Substitutions in a minibinder against a CBS domain-containing protein

The target was a CBS domain-containing protein from Bacillota.

Target sequence: MLVKDLMSTSIICVQPNDTYEQISFIMKCEDIGIVPVCDIQNHLLGVITDRDMLIRREKGKTAETLMTPSPVTVNAGDDIHQAALKFSKYGIRRLPVIDGERLVGMLTFKDMAKKKFLTAEIGHIIYNICNHNN

Starting binder sequence: MSPEEQLEIIARRLSGADLSSSVRAELLRKLEEAKRSGDPEELIAFGKALLKAMKKAVRRGNRELQAFFHELFRRAADIVD

All structures and binding outcomes described here were computed, and none was measured.

The first variant, R59Q/Q66R, was predicted to bind the target better than the starting design. Binder position 59, in helix 3, only grazed target S10 as either arginine or glutamine. In helix 4, Q66 had no steady partner, and R66 just reached target N42. Elsewhere, binder I44 settled against target C29, while binder R74 lost its salt bridge to target D18. These small shifts did not clearly explain the gain. The variant became the working design.

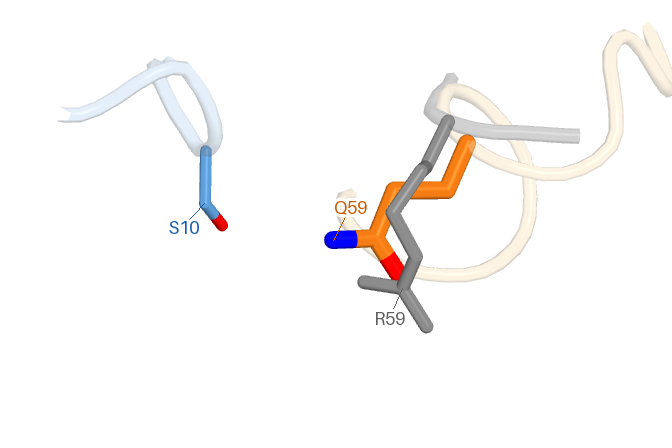
R59Q near target S10, with the old side chain in gray, the new one in orange and target residues in blue. These views use one predicted model apiece and draw its polar contacts as dashes; only those that persist from model to model count as bonds in the text.

The computed verdict on L51E/K55E/R74F was greatly reduced binding. Binder L51 had rested on target I12, C29 and E30, binder K55 had paired with target E30, and binder R74 had lain against target Q22. The variant could not be placed reliably. Two new carboxylates near target E30 would plausibly repel it, although R74F may have contributed too.

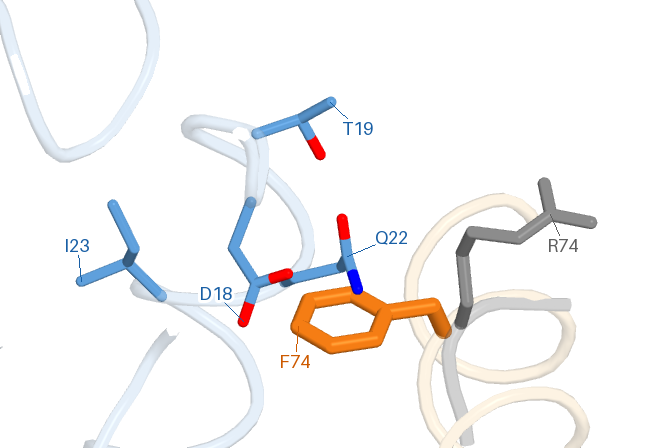
R74F, overlaid on the earlier design's pose, with target D18, T19, Q22 and I23.

The K48L/K55H/Q59N variant was predicted to bind far less avidly than the working design. All three substitutions lay in helix 3, where K48 had touched target C29 and K55 had met target I12 and E30. No dependable pose emerged. A shorter, mostly neutral histidine may have given up the salt bridge, but its effect was not isolated.

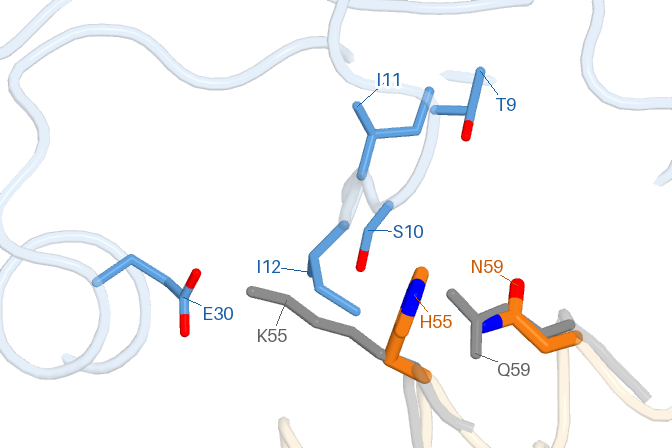
K55H and Q59N, overlaid on the earlier design's pose, with target S10, I12 and E30.

L51I/R74L appeared to impair modelled binding severely. It put a beta-branched side chain against target I12, C29 and E30 and removed the charge from the binder residue beside target Q22. The binder's placement became uncertain, leaving no new contacts to separate the two effects.

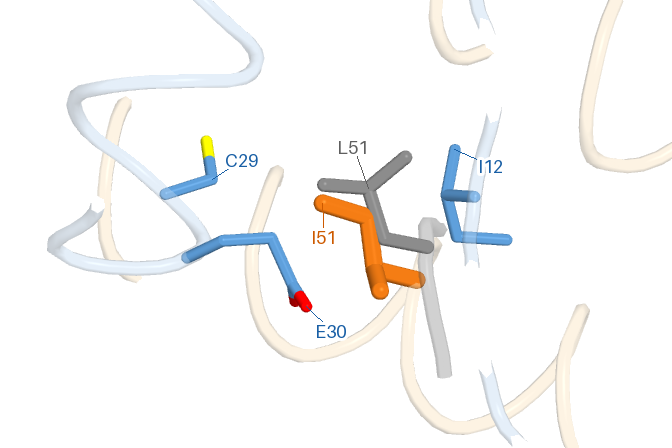
L51I with target I12, C29 and E30.

In the model, I44M/A76G left the binder much worse at binding. In helix 3, M44 lay on target F25 and K28 instead of C29, and in helix 4, G76 lost the alanine's contact with target F25. Gains elsewhere, including a restored salt bridge from binder R74 to target D18, did not compensate. Glycine may have cost both packing and helix stability, though the methionine could also have been responsible.

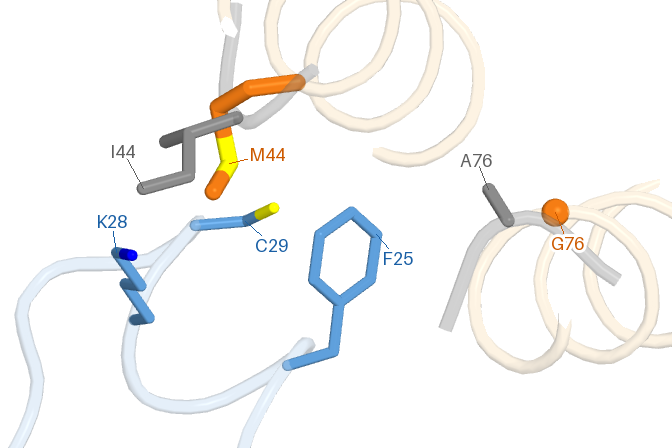
I44M and A76G with target F25, K28 and C29.

With A76G/A77W, the predicted complex seemed far more loosely bound. Both helix 4 alanines had sat against target F25, with binder A77 also touching target Q22, and the variant had no well-defined pose. The helices may approach too closely here to admit tryptophan, and glycine again removed a contacting methyl group.

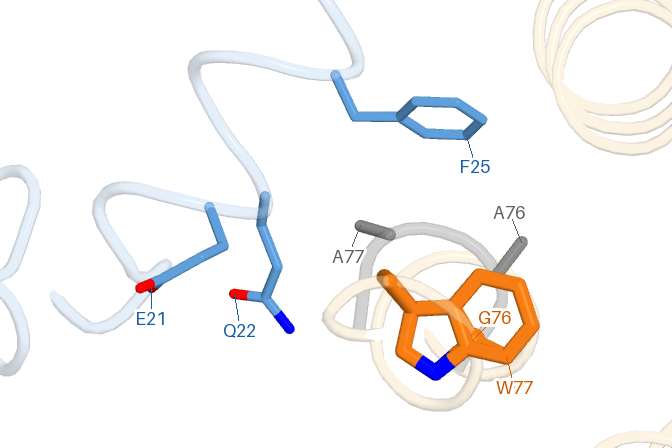
A77W and A76G with target E21, Q22 and F25.

If L51E/Q59G/A77R were made, the prediction indicated, binding would be badly compromised. No trustworthy arrangement of the complex was found. Charged side chains had replaced two nonpolar ones, binder L51 by target I12, C29 and E30 and binder A77 by target Q22 and F25. Either could have disrupted packing, and glycine may have loosened helix 3.

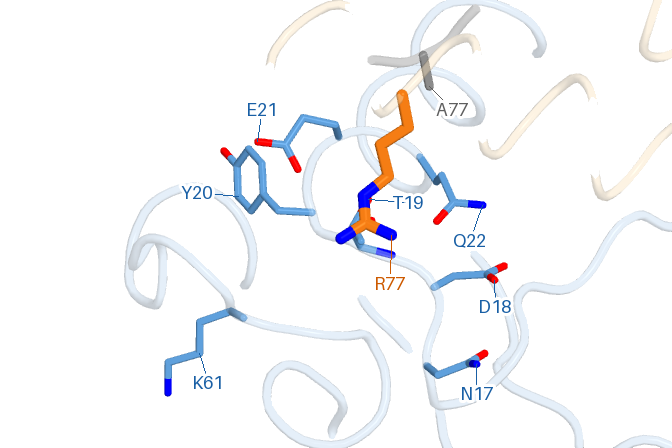
A77R, overlaid on the earlier design's pose, with target residues including D18, E21 and Q22.

The predicted verdict on L43I/R74K was reduced binding. In helix 3, I43 made fuller contact with target F25 than leucine had, and binder K74 still lay against target Q22. The contacts did not explain the loss, although lysine offers less reach and fewer hydrogen bonds than arginine.

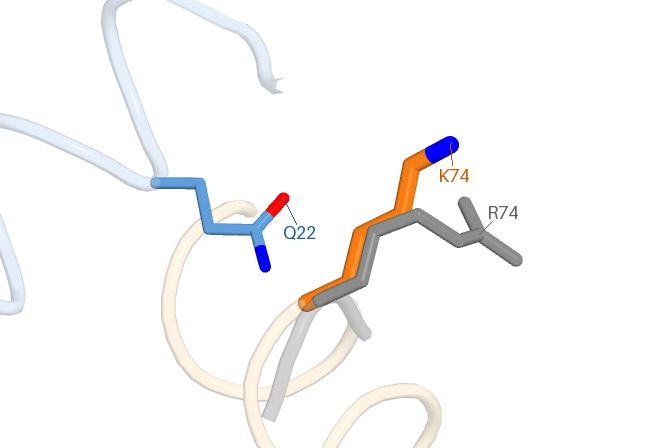
R74K with target Q22.

The I44D/K55R/A67Q variant was expected to bind more avidly than the working design. Binder D44 traded the contact with target C29 for packing and a salt bridge with target K28. Binder R55 kept the lysine's contacts with target I12 and E30, and also lay against target S10 and hydrogen-bonded to its backbone. In helix 4, Q67 formed a hydrogen bond to target Q15, where alanine had no steady contact.

Nearby, binder V58 met target S10, binder R66 bonded to the backbone of target I40, and binder R74 bonded to target Q15. Binder L51 and A76 drew away from target C29 and F25, respectively. The added polar pairings probably outweighed that lost packing, but no single substitution could be credited. This became the working design, with R59Q/Q66R retained.

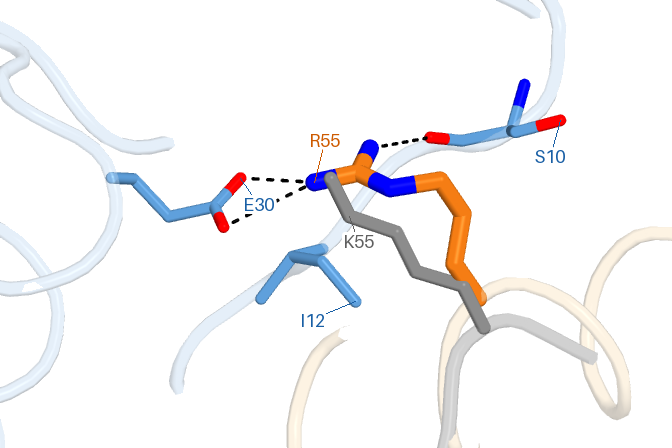
K55R with target S10, I12 and E30.

R55K/R74L/A76L appeared to impair predicted binding. Binder K55 kept the salt bridge to target E30 but lost the backbone bond to target S10. Binder L74 touched target D18 and Q22, yet could form neither the arginine's salt bridge to D18 nor its hydrogen bond to target Q15. Binder L76 gained packing on target F25, apparently too little to cover the polar losses.

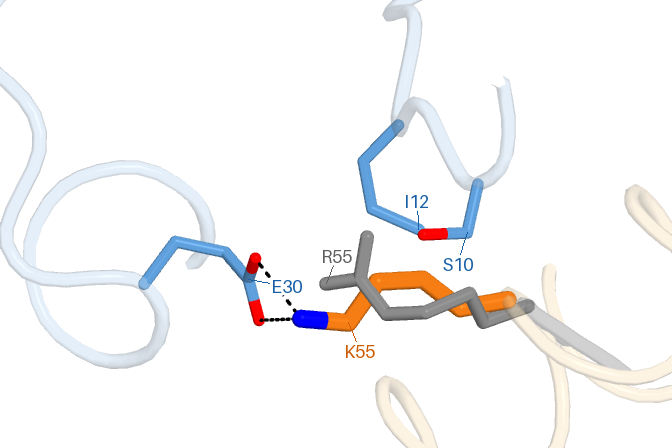
R55K with target S10, I12 and E30.

In the model, F73I/R74L left the binder worse at binding. In helix 4, F73 had spanned target F25, I26 and C29, whereas the smaller isoleucine no longer reached C29. Binder L74 again lacked the polar bonds to target Q15 and D18. Either loss could have outweighed the extra packing picked up by binder L51 and A76.

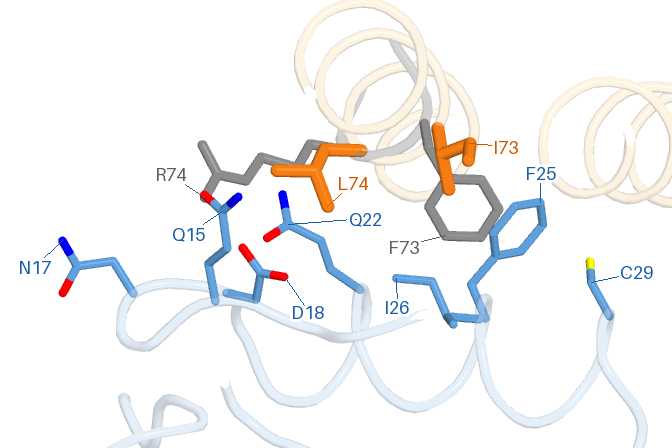
R74L and F73I with target Q15, D18, Q22, F25, I26 and C29.

With L51I/R74L, now made on the newer working design, the computed complex seemed much more loosely bound. Binder I51 touched target I12 and I26 as well as E30, but binder L74 retained only target Q22. Since position 51 had gained contacts, the missing bonds to target Q15 and D18 were the likelier cause.

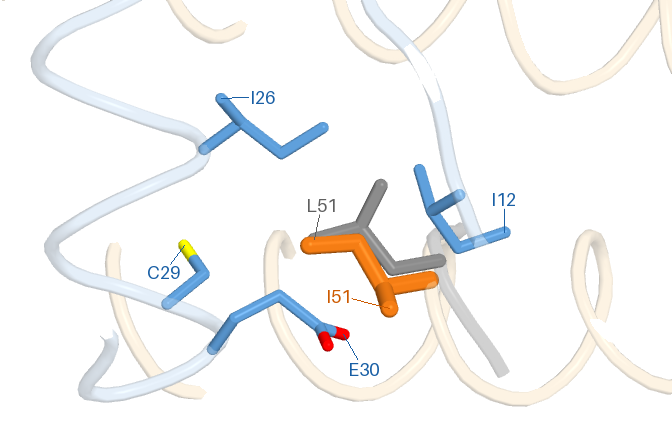
L51I with target I12, I26, C29 and E30.

If R55K/R74L were made, binding would be expected to suffer greatly. The binder lost its bond to the backbone of target S10 and its links from position 74 to target Q15 and D18, while binder R66 gained a hydrogen bond to target N42. The same pair had fared less badly alongside A76L, suggesting that leucine against target F25 had softened the loss.

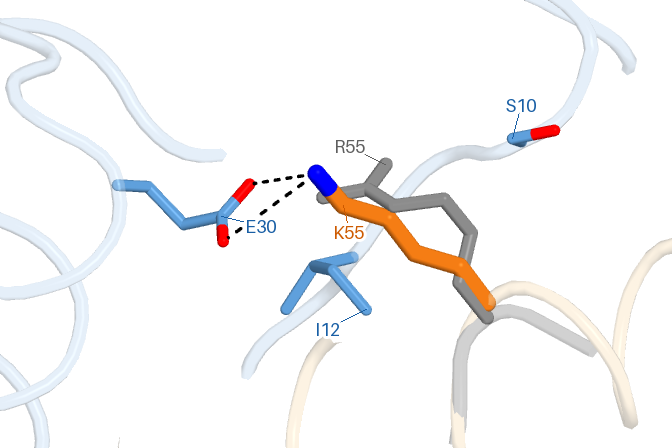
R55K with target S10, I12 and E30.

The modelled verdict on G47V/R55H/D81R was reduced binding. In helix 3, V47 pressed on target F25, which glycine had only brushed, and binder H55 hydrogen-bonded to target S10 and E30 but formed no salt bridge. At the binder's C-terminus, R81 removed a like-charge pairing with target E21 but made no lasting contact. Binder F73 also slipped off target C29. The lost salt bridge or crowding by valine could have been responsible.

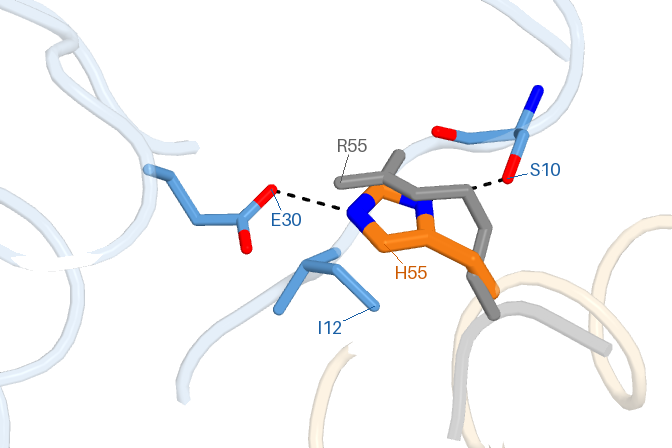
R55H with target S10, I12 and E30.

The G47K/F73M variant was predicted to bind less avidly than the working design. Binder K47 lay on target F25, and binder M73 kept target F25 and I26 but not C29. Binder D44 lost its salt bridge to target K28, perhaps because the new lysine, one helical turn away, competed for the aspartate. Losing the aromatic ring may also have mattered.

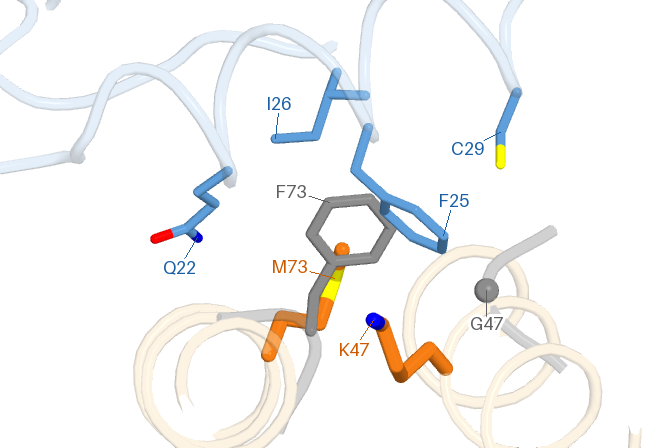
F73M and G47K with target Q22, F25, I26 and C29.

D44I/R74L appeared to impair computed binding severely. It removed the binder's salt bridges to target K28 and D18, one from each contacting helix, and no convincing pose remained. Isoleucine had served at position 44 in earlier designs, so the cause was more plausibly R74L or the combined loss.

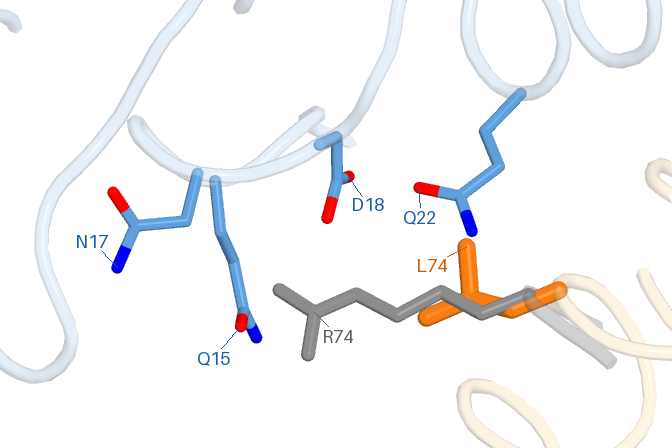
R74L with target Q15, N17, D18 and Q22.

In the model, V23T/L51I left the binder about as good at binding as before. Position 23, in helix 2, made no steady target contact with either side chain. Binder I51 kept target E30 and added target I26 and C29. Isoleucine thus seemed tolerated, which pointed to R74L as the main liability in L51I/R74L. The working design was kept.

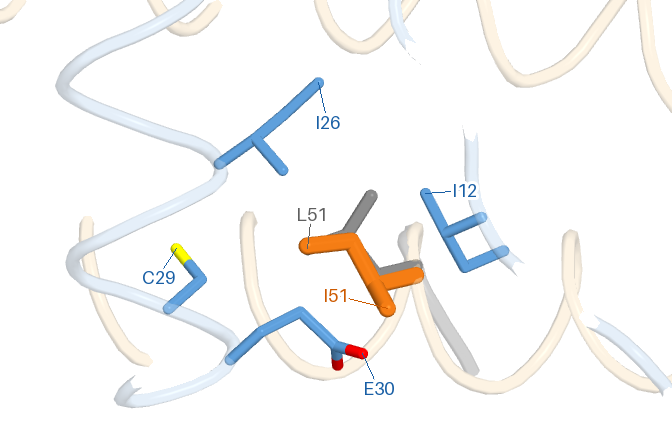
L51I with target I12, I26, C29 and E30.

With R55T/F73T/A76V, the predicted complex seemed far more loosely bound, and its geometry was unresolved. Threonine was probably too short to replace binder R55 across target S10, I12 and E30, or binder F73 across target F25, I26 and C29. All three new residues were also beta-branched, which tends to disfavor helices.

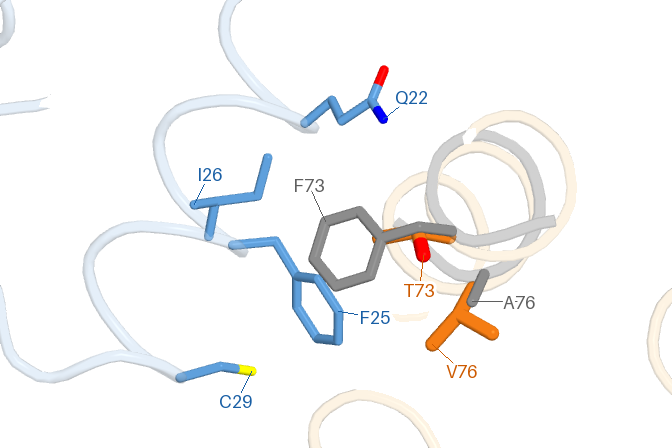
F73T and A76V with target Q22, F25, I26 and C29.

If R55K/V80A were made, predicted binding would be essentially untouched. Binder K55 lost the backbone bond to target S10 but kept its packing and the salt bridge to target E30. In helix 4, A80 still reached target F25. The backbone bond therefore seemed dispensable, implicating R74L in the earlier R55K/R74L result. The variant was not carried forward.

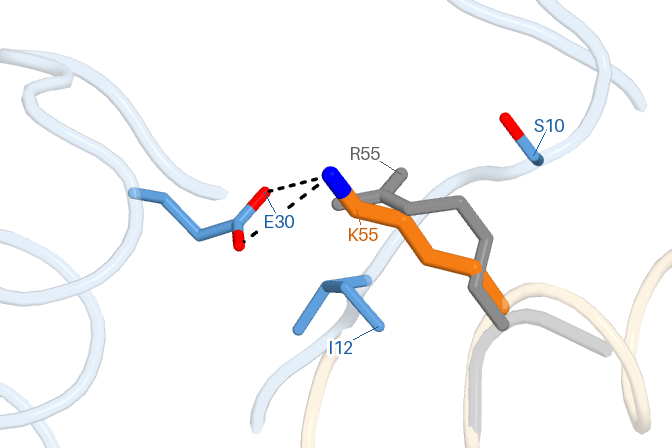
R55K with target S10, I12 and E30.

The best design overall carried I44D/K55R/R59Q/Q66R/A67Q. It was predicted to bind far better than the starting design, with a confidently modelled interface.

Final binder sequence: MSPEEQLEIIARRLSGADLSSSVRAELLRKLEEAKRSGDPEELDAFGKALLKAMRKAVQRGNRELRQFFHELFRRAADIVD

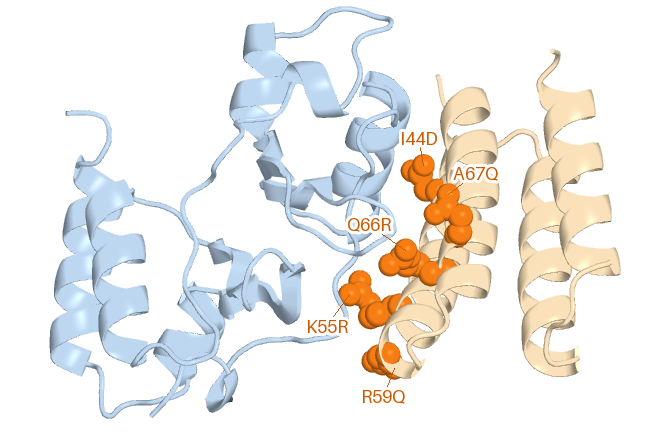
The whole final complex, with the target in pale blue, the binder in pale orange and side chains that differ from the start as orange spheres.

The predictions favored a binder whose helices 3 and 4 formed a close-fitting nonpolar center surrounded by matched polar groups. At the center, aromatic binder F73 covered target F25, I26 and C29, small binder A77 fitted against target Q22 and F25, and binder M54 and K48 lay on target I12 and C29, respectively. Leucine or isoleucine appeared acceptable at binder position 51, and valine or alanine at 80.

Around that center, the predictions favored arginine at binder position 74, facing target Q15, D18 and Q22. Every variant that replaced it fared worse, although each also carried another substitution. They also favored a long positive side chain, arginine or lysine, at binder position 55 for target E30. Binder D44 opposite target K28, Q67 opposite target Q15, Q59 by target S10 and R66 by the backbone of target I40 completed the rim, though their individual contributions were not separated.

The changes to avoid, judging from predictions on combined substitutions, were acidic residues facing target E30, nonpolar residues at binder position 74, and replacement of the ring at 73. Bulky residues at 77, glycine at 76 and larger side chains at 47 likewise appeared only in variants predicted to bind less well. Extra nonpolar contact did not make up for a lost charge pair.